User: The target is a cadherin domain-containing protein.

Target sequence: MKLNDFLKTELLGNKFLAVKGYSEVLDRETQKLSAYRLNVSIQDESSDFFMEMIQVKVNNVAPSLSVQDLKNNKTTPVLLQDLNVGQFNGNLWFSCADVLPANK

Starting minibinder: SPFFDEEAFKALIREIEEESGKKELAKMLRELNKKVSKKVTSPKELENKNRIIFKKMWDFQKRFQ

This is the structural model for those sequences.
Amino acid sequence: MKLNDFLKTELLGNKFLAVKGYSEVLDRETQKLSAYRLNVSIQDESSDFFMEMIQVKVNNVAPSLSVQDLKNNKTTPVLLQDLNVGQFNGNLWFSCADVLPANK
Amino acid sequence: SPFFDEEAFKALIREIEEESGKKELAKMLRELNKKVSKKVTSPKELENKNRIIFKKMWDFQKRFQ
Repeated sequence: MKLNDFLKTELLGNKFLAVKGYSEVLDRETQKLSAYRLNVSIQDESSDFFMEMIQVKVNNVAPSLSVQDLKNNKTTPVLLQDLNVGQFNGNLWFSCADVLPANK
Repeated sequence: SPFFDEEAFKALIREIEEESGKKELAKMLRELNKKVSKKVTSPKELENKNRIIFKKMWDFQKRFQ
């Protein structure tokens, strides 16, 4: 059983709001774009984490919602494809494969 | 318990303590494991235990943000 078997993303619910836009993640050795980071508010009222904020690493250099779609002066309903949670040294981390428009 | 691998959870706690030095978090998780694991007899109780574990780690992390 792996360390993260006890951490379940279902506990965040299925309703998310992107707050502002992406920030870039560069590969340390190549300095090329390798991912994005996105601030996301949990909007599912059934979750213990309703209204809490997470930072999600987006492992996609061309996410379905573009940099232009997500700007620093707005919030945007989103779907987080393949959302994962884990821990490193007792610190929670979050990642996803893509960011898509939510039908709200 | 067929619903909860207590030994895997103990190993997780030990790893957190040894790698991070977060002894207070490790103590809280060990106390949780003793209290809740004695009551895990169903899939619903497992889900509740997982929820409590997640919340404990979340609250601990937020204290040091």

Expert: All structures and outcomes here are computed rather than measured, with each effect drawn from comparing predicted interfaces.

User: Were the binder to carry I16H+W58E, how would it fare against the starting design, our incumbent?

Expert: Likely far worse. In the incumbent, I16 on helix 1 touches target Q87 and G90, while W58 on helix 3 lies against target F49, E52, I54, L92 and F94. The variant cannot be placed reliably. Glutamate probably suits that oily patch poorly, especially beside target E52, though either swap could be responsible.

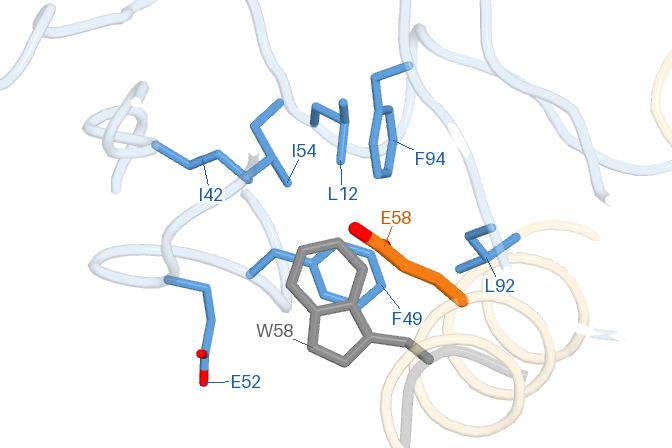
W58E overlaid on the earlier pose near target F49, E52 and L92, with the old side chain gray, the new one orange and target residues blue. Throughout, dashed lines are the polar contacts of just the one model drawn; only those that persist from model to model count as bonds in the text.

User: Is M57N+Q61I predicted to be a stronger binder than the incumbent, or a weaker one?

Expert: A weaker one, by prediction. Binder M57 rests on target Q87, G90 and L92, and binder Q61 hydrogen-bonds to the backbone of target L92. The variant's pose is uncertain, but asparagine offers less nonpolar surface and isoleucine's side chain cannot make that bond.

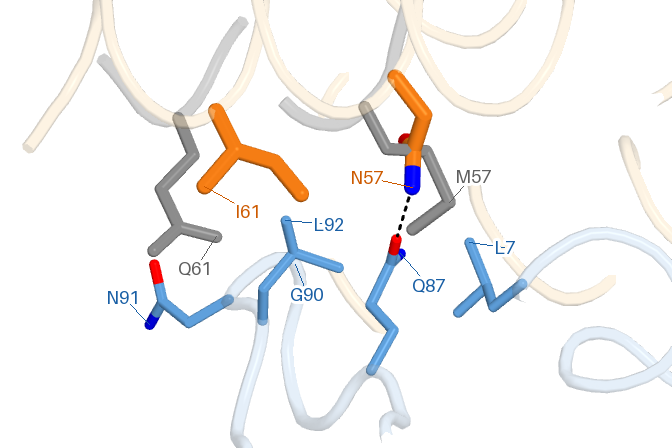
M57N+Q61I with target Q87, G90, N91 and L92.

User: Could D5L boost the binder's predicted affinity?

Expert: No, it likely reduces binding. Binder D5 sits in the loop before helix 1, touching target M1, and no dependable pose emerges with leucine. Aspartate's negative charge may help steady the start of the helix.

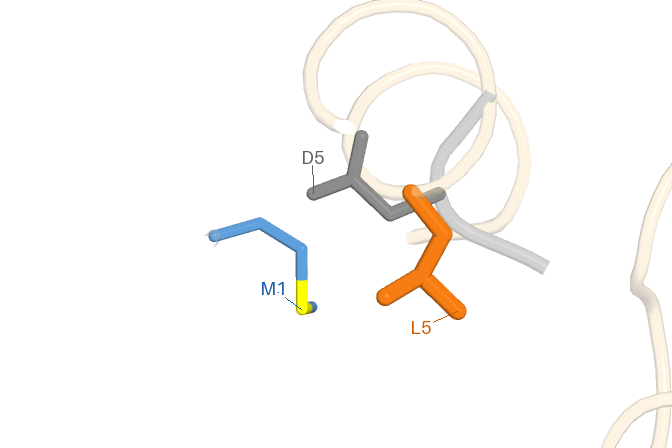
D5L with target M1.

User: Does R51K+W58L make this a better binder?

Expert: No, it is predicted to be about the same, so the incumbent stays. On helix 3, K51 still touches target L11 but loses the salt bridge to D48. Binder L58 keeps target F49, E52 and L92 while giving up I54 and F94. New salt bridges from binder K55 and K62 to target E52 may compensate, although acidic binder D59 also approaches E52.

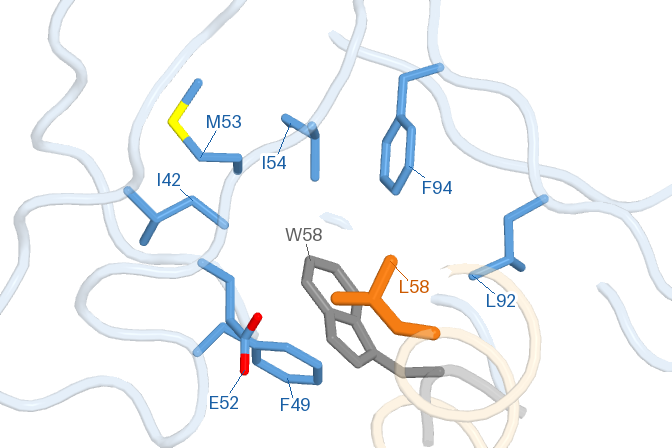
W58L with target F49, E52, I54, L92 and F94.

User: How would a variant carrying A8I+E15I fare?

Expert: Likely worse than the incumbent. On helix 1, A8 touches target M1 and E15 grazes target L3. The variant has no trustworthy placement, so its contacts cannot explain the loss.

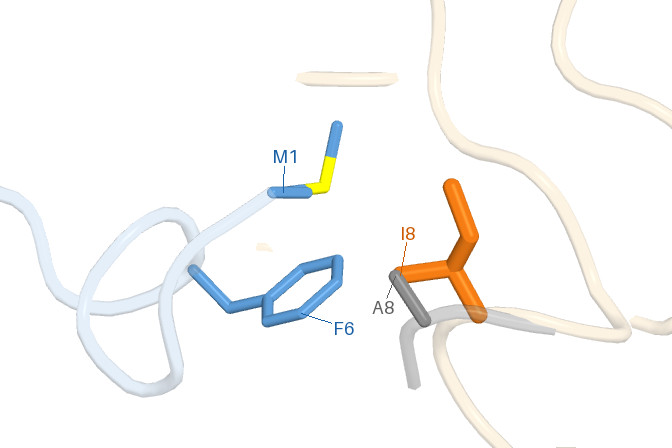
A8I overlaid on the earlier pose, with target M1 and F6.

User: Which better describes F54M, a stronger binder or a weaker one?

Expert: A much stronger one in the predictions, and it becomes the incumbent. On helix 3, F54 contacts target L7, K8, L11, L12, F49, V85, L92 and F94. Methionine lets go of V85, L92 and F94, while binder W58 gains a hydrogen bond to target E52 and binder K55 reaches target D48. A flexible nonpolar side chain may let the helix settle better than a rigid ring does, even though binder D59 now lies near the like-charged E52.

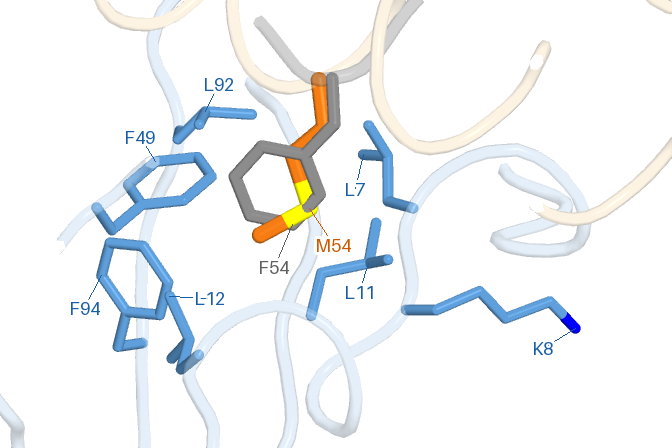
F54M with target L7, K8, L11, L12 and F49.

User: Could I16S+N50F raise the expected affinity?

Expert: No, it likely reduces binding sharply. Binder S16 loses isoleucine's hold on target Q87 and G90, and binder K22 loses its bond to the backbone of target N89. On helix 3, F50 lies against target F6 and K8 but lacks asparagine's bond to the backbone of target D5. The added ring apparently cannot repay these losses.

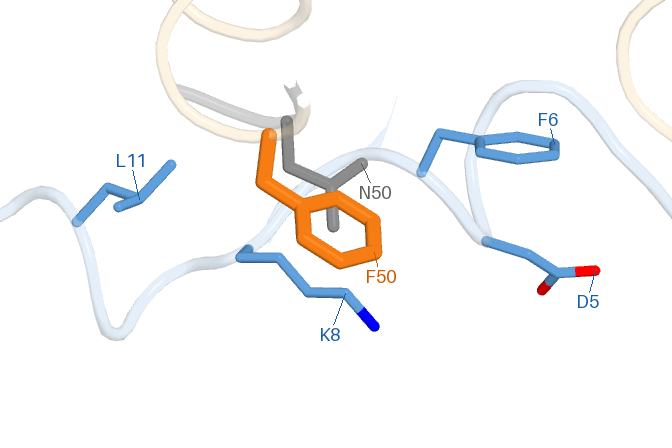
N50F with target D5, F6, K8 and L11.

User: Does F4I+K55N improve the binder?

Expert: No, it is predicted to be far worse. Binder I4, in the opening loop, still touches target F6. On helix 3, N55 stays against target F49 and hydrogen-bonds to D48, but binder L12, I16 and M54 lose contact with target Q87, G90 and K8, respectively. Removing a positive charge near the target's acidic D48 and E52 may contribute.

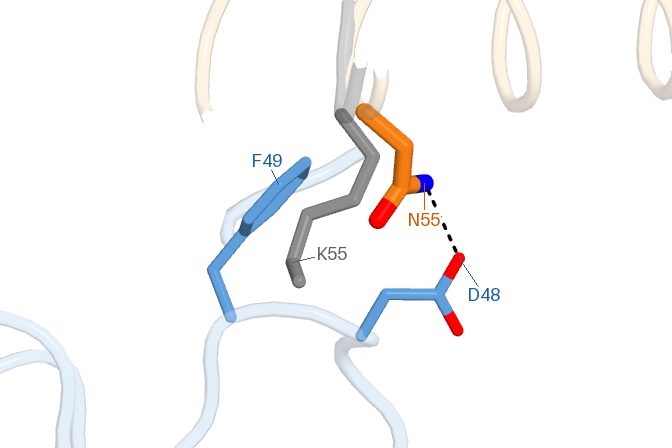
K55N with target D48 and F49.

User: Were the binder to carry W58N+Q61L, how would it compare?

Expert: Likely far worse. Binder W58 covers target F49, I54 and L92 and hydrogen-bonds to E52, while binder Q61 bonds to the backbone of target L92. No reliable pose is found for the variant. Asparagine is presumably too small and polar to replace the ring, and leucine's side chain cannot hydrogen-bond.

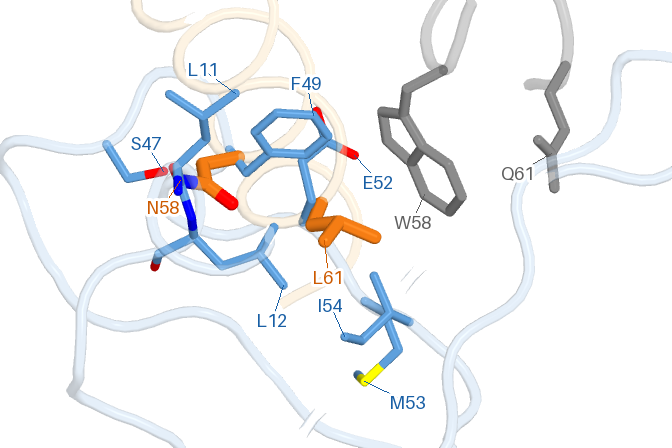
W58N+Q61L overlaid on the earlier pose, with target F49, E52 and I54.

User: Should we expect L12F+E15K to bind more strongly or more weakly?

Expert: More strongly, by prediction, and both swaps join the incumbent. On helix 1, L12 touches target F6 and Q87, and phenylalanine extends that reach to L3 and L7. Binder K15 leans on target L3, where glutamate has no lasting contact. Fuller coverage of this nonpolar patch plausibly helps, though neither swap can be credited alone.

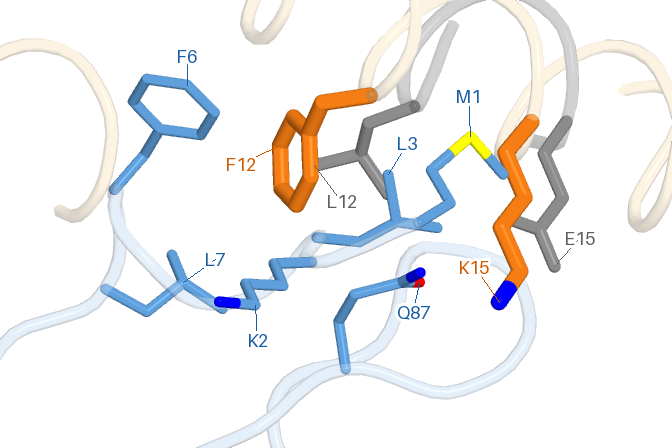
L12F+E15K with target L3, F6, L7 and Q87.

User: Could D5T strengthen the modelled binding?

Expert: No, it likely weakens it greatly. Binder D5 only brushes target F6, and threonine makes no stable contact. Yet the pose shifts: binder F4, A8 and F9 leave target F6, while binder L32 and V36 meet target L3. Together with D5L, this suggests that aspartate supports the binder's own shape.

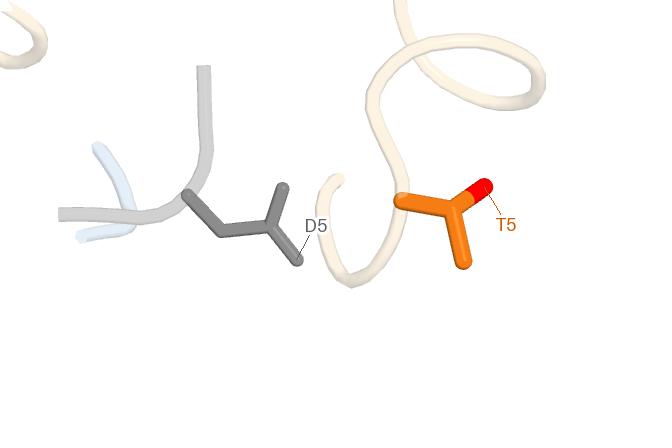
D5T with the old binder overlaid on the new pose and no target residue close enough to draw.

User: Does F9Q+K22M make a better binder?

Expert: No, a far worse one is predicted. On helix 1, F9 rests on target F6, whereas glutamine merely skims target Q87. In the following loop, M22 loses lysine's hydrogen bonds to target N91 and the N89 backbone. The binder shifts position, perhaps because separate anchors go at once.

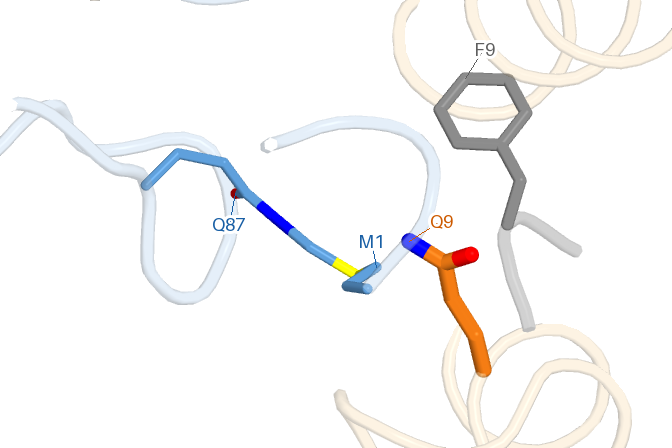
F9Q with the old binder overlaid on the new pose, near target M1 and Q87.

User: How would the binder fare with E7K+D59N?

Expert: Likely better, and this variant becomes the incumbent. Position 7 on helix 1 has no lasting target contact before or after. On helix 3, D59N removes a negative charge near target E52, and binder K55 gains a salt bridge to E52 and a hydrogen bond to the backbone of target D48. Relief of repulsion is a plausible reason, but E7K may contribute too.

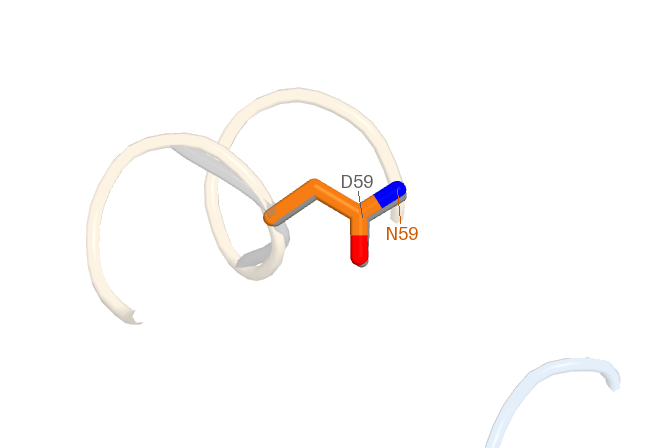
D59N, with no target residue close enough to draw.

User: Which describes E47D+N50S, stronger or weaker predicted binding?

Expert: Weaker predicted binding. On helix 3, E47 grazes target L11, and N50 lightly touches target D5, F6, K8 and L11. In the variant, D47 forms a salt bridge with target K8, and S50 rests against that lysine. These seemingly useful contacts do not explain the decline.

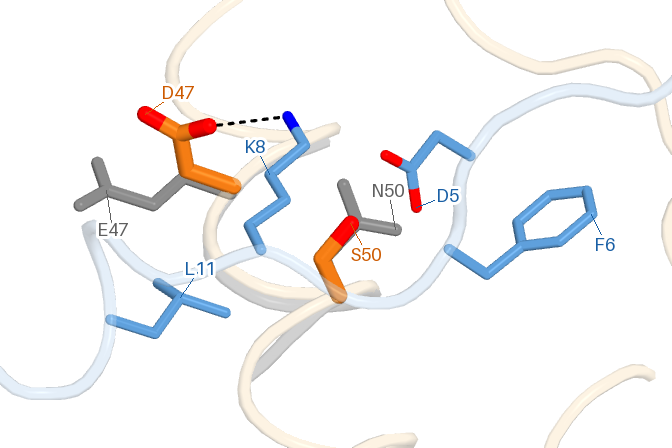
E47D+N50S with target D5, F6, K8 and L11.

User: Could E47D+W58L boost the computed affinity?

Expert: No, it likely reduces binding. Binder D47 settles against target L11, but binder L58 loses tryptophan's contact with target I54 and its hydrogen bond to E52. Those losses may matter, although W58L is tolerated alongside R51K in the starting design and is not isolated here.

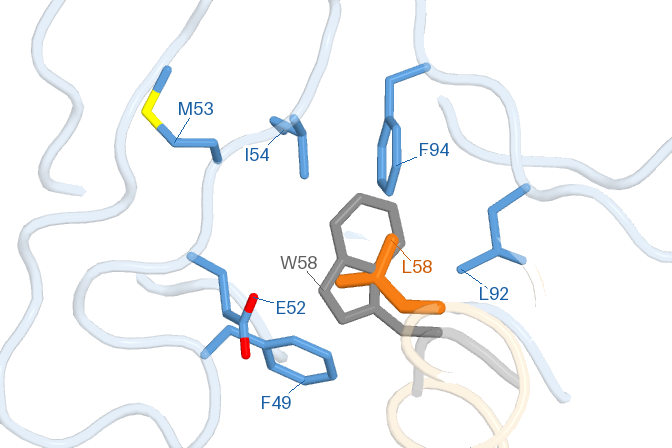
W58L with target F49, E52, I54 and L92.

User: Does N50S alone improve the binder?

Expert: No, it is predicted to be worse. Serine again trades asparagine's light touches for contact with target K8, so this swap could account for the E47D+N50S result. Asparagine may fit this edge of the site better, but the contacts leave the reason unclear.

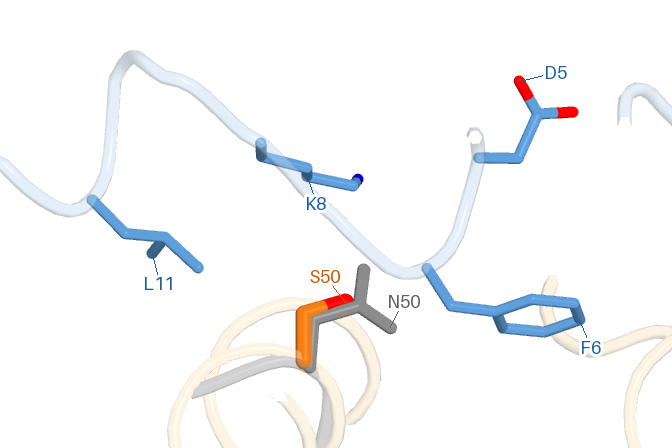
N50S with target D5, F6, K8 and L11.

User: Were the binder to carry W58Y, how would it fare?

Expert: Likely far worse. Tryptophan spans target F49, I54 and L92 while bonding to E52, and tyrosine yields no credible pose. An aromatic ring alone seems insufficient. Since the leucine variants suffer less, tyrosine's shape or hydroxyl may matter more than its smaller size.

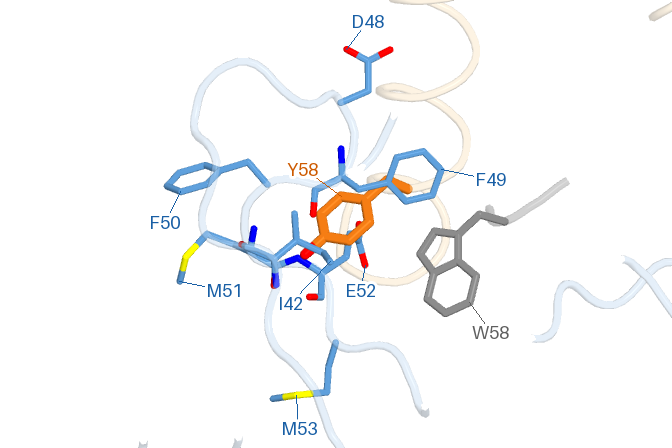
W58Y overlaid on the earlier pose, with target D48, F49 and E52.

User: Is N50S+R51I expected to be stronger or weaker than the incumbent?

Expert: Weaker, by prediction. Binder S50 again meets target K8, while binder I51 touches target L11 and D48 without arginine's salt bridge. Binder M54 also loses contact with target L12. Because N50S is unfavorable alone, the cost of R51I is uncertain.

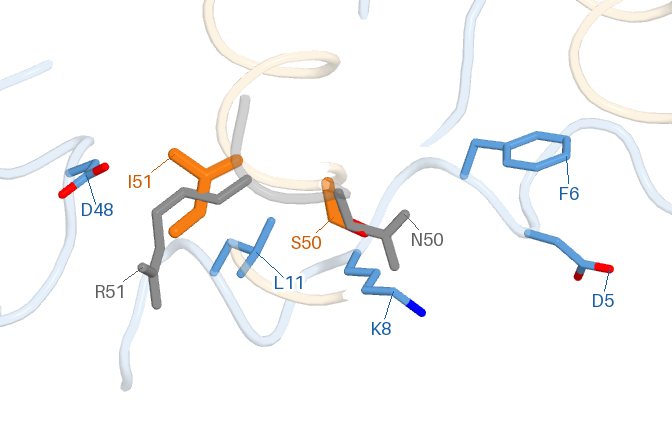
N50S+R51I with target K8, L11 and D48.

User: Which design is best overall?

Expert: The incumbent carrying E7K+L12F+E15K+F54M+D59N, which has a confidently modelled interface and is predicted to bind far better than the start.

Final sequence: SPFFDEKAFKAFIRKIEEESGKKELAKMLRELNKKVSKKVTSPKELENKNRIIMKKMWNFQKRFQ

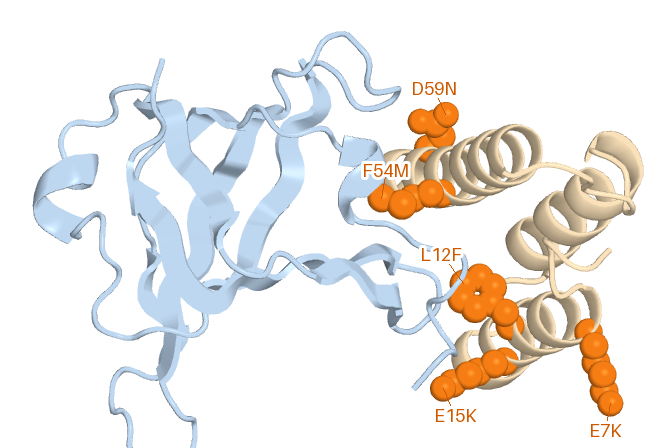
The whole final complex, with the target pale blue, the binder pale orange and the side chains changed from the start as orange spheres.

User: What does this target want from a binder?

Expert: The predictions favor a nonpolar core with well-matched shapes. Helix 3 supplies a flexible M54 against target L7, L11, L12 and F49, with M57 against target L92 and W58 across target F49, E52, I54 and L92. Binder F4, F9 and F12 gather around target F6, while binder K15 reaches target L3 and binder I16 covers target Q87 and G90.

Around that core, they favor hydrogen bonds from binder K22 and Q61 to target N89, N91 and L92. They also favor positive side chains at binder 51, 55 and 62, with a neutral one at 59, facing the target's acidic D48 and E52.

They argue against replacing binder D5 or N50, slight as their contacts look, and against tyrosine or small polar residues at binder 58. Variants that strip the hydrogen-bonding side chains at binder 22 or 61 also fare worse, though that evidence comes only from paired swaps.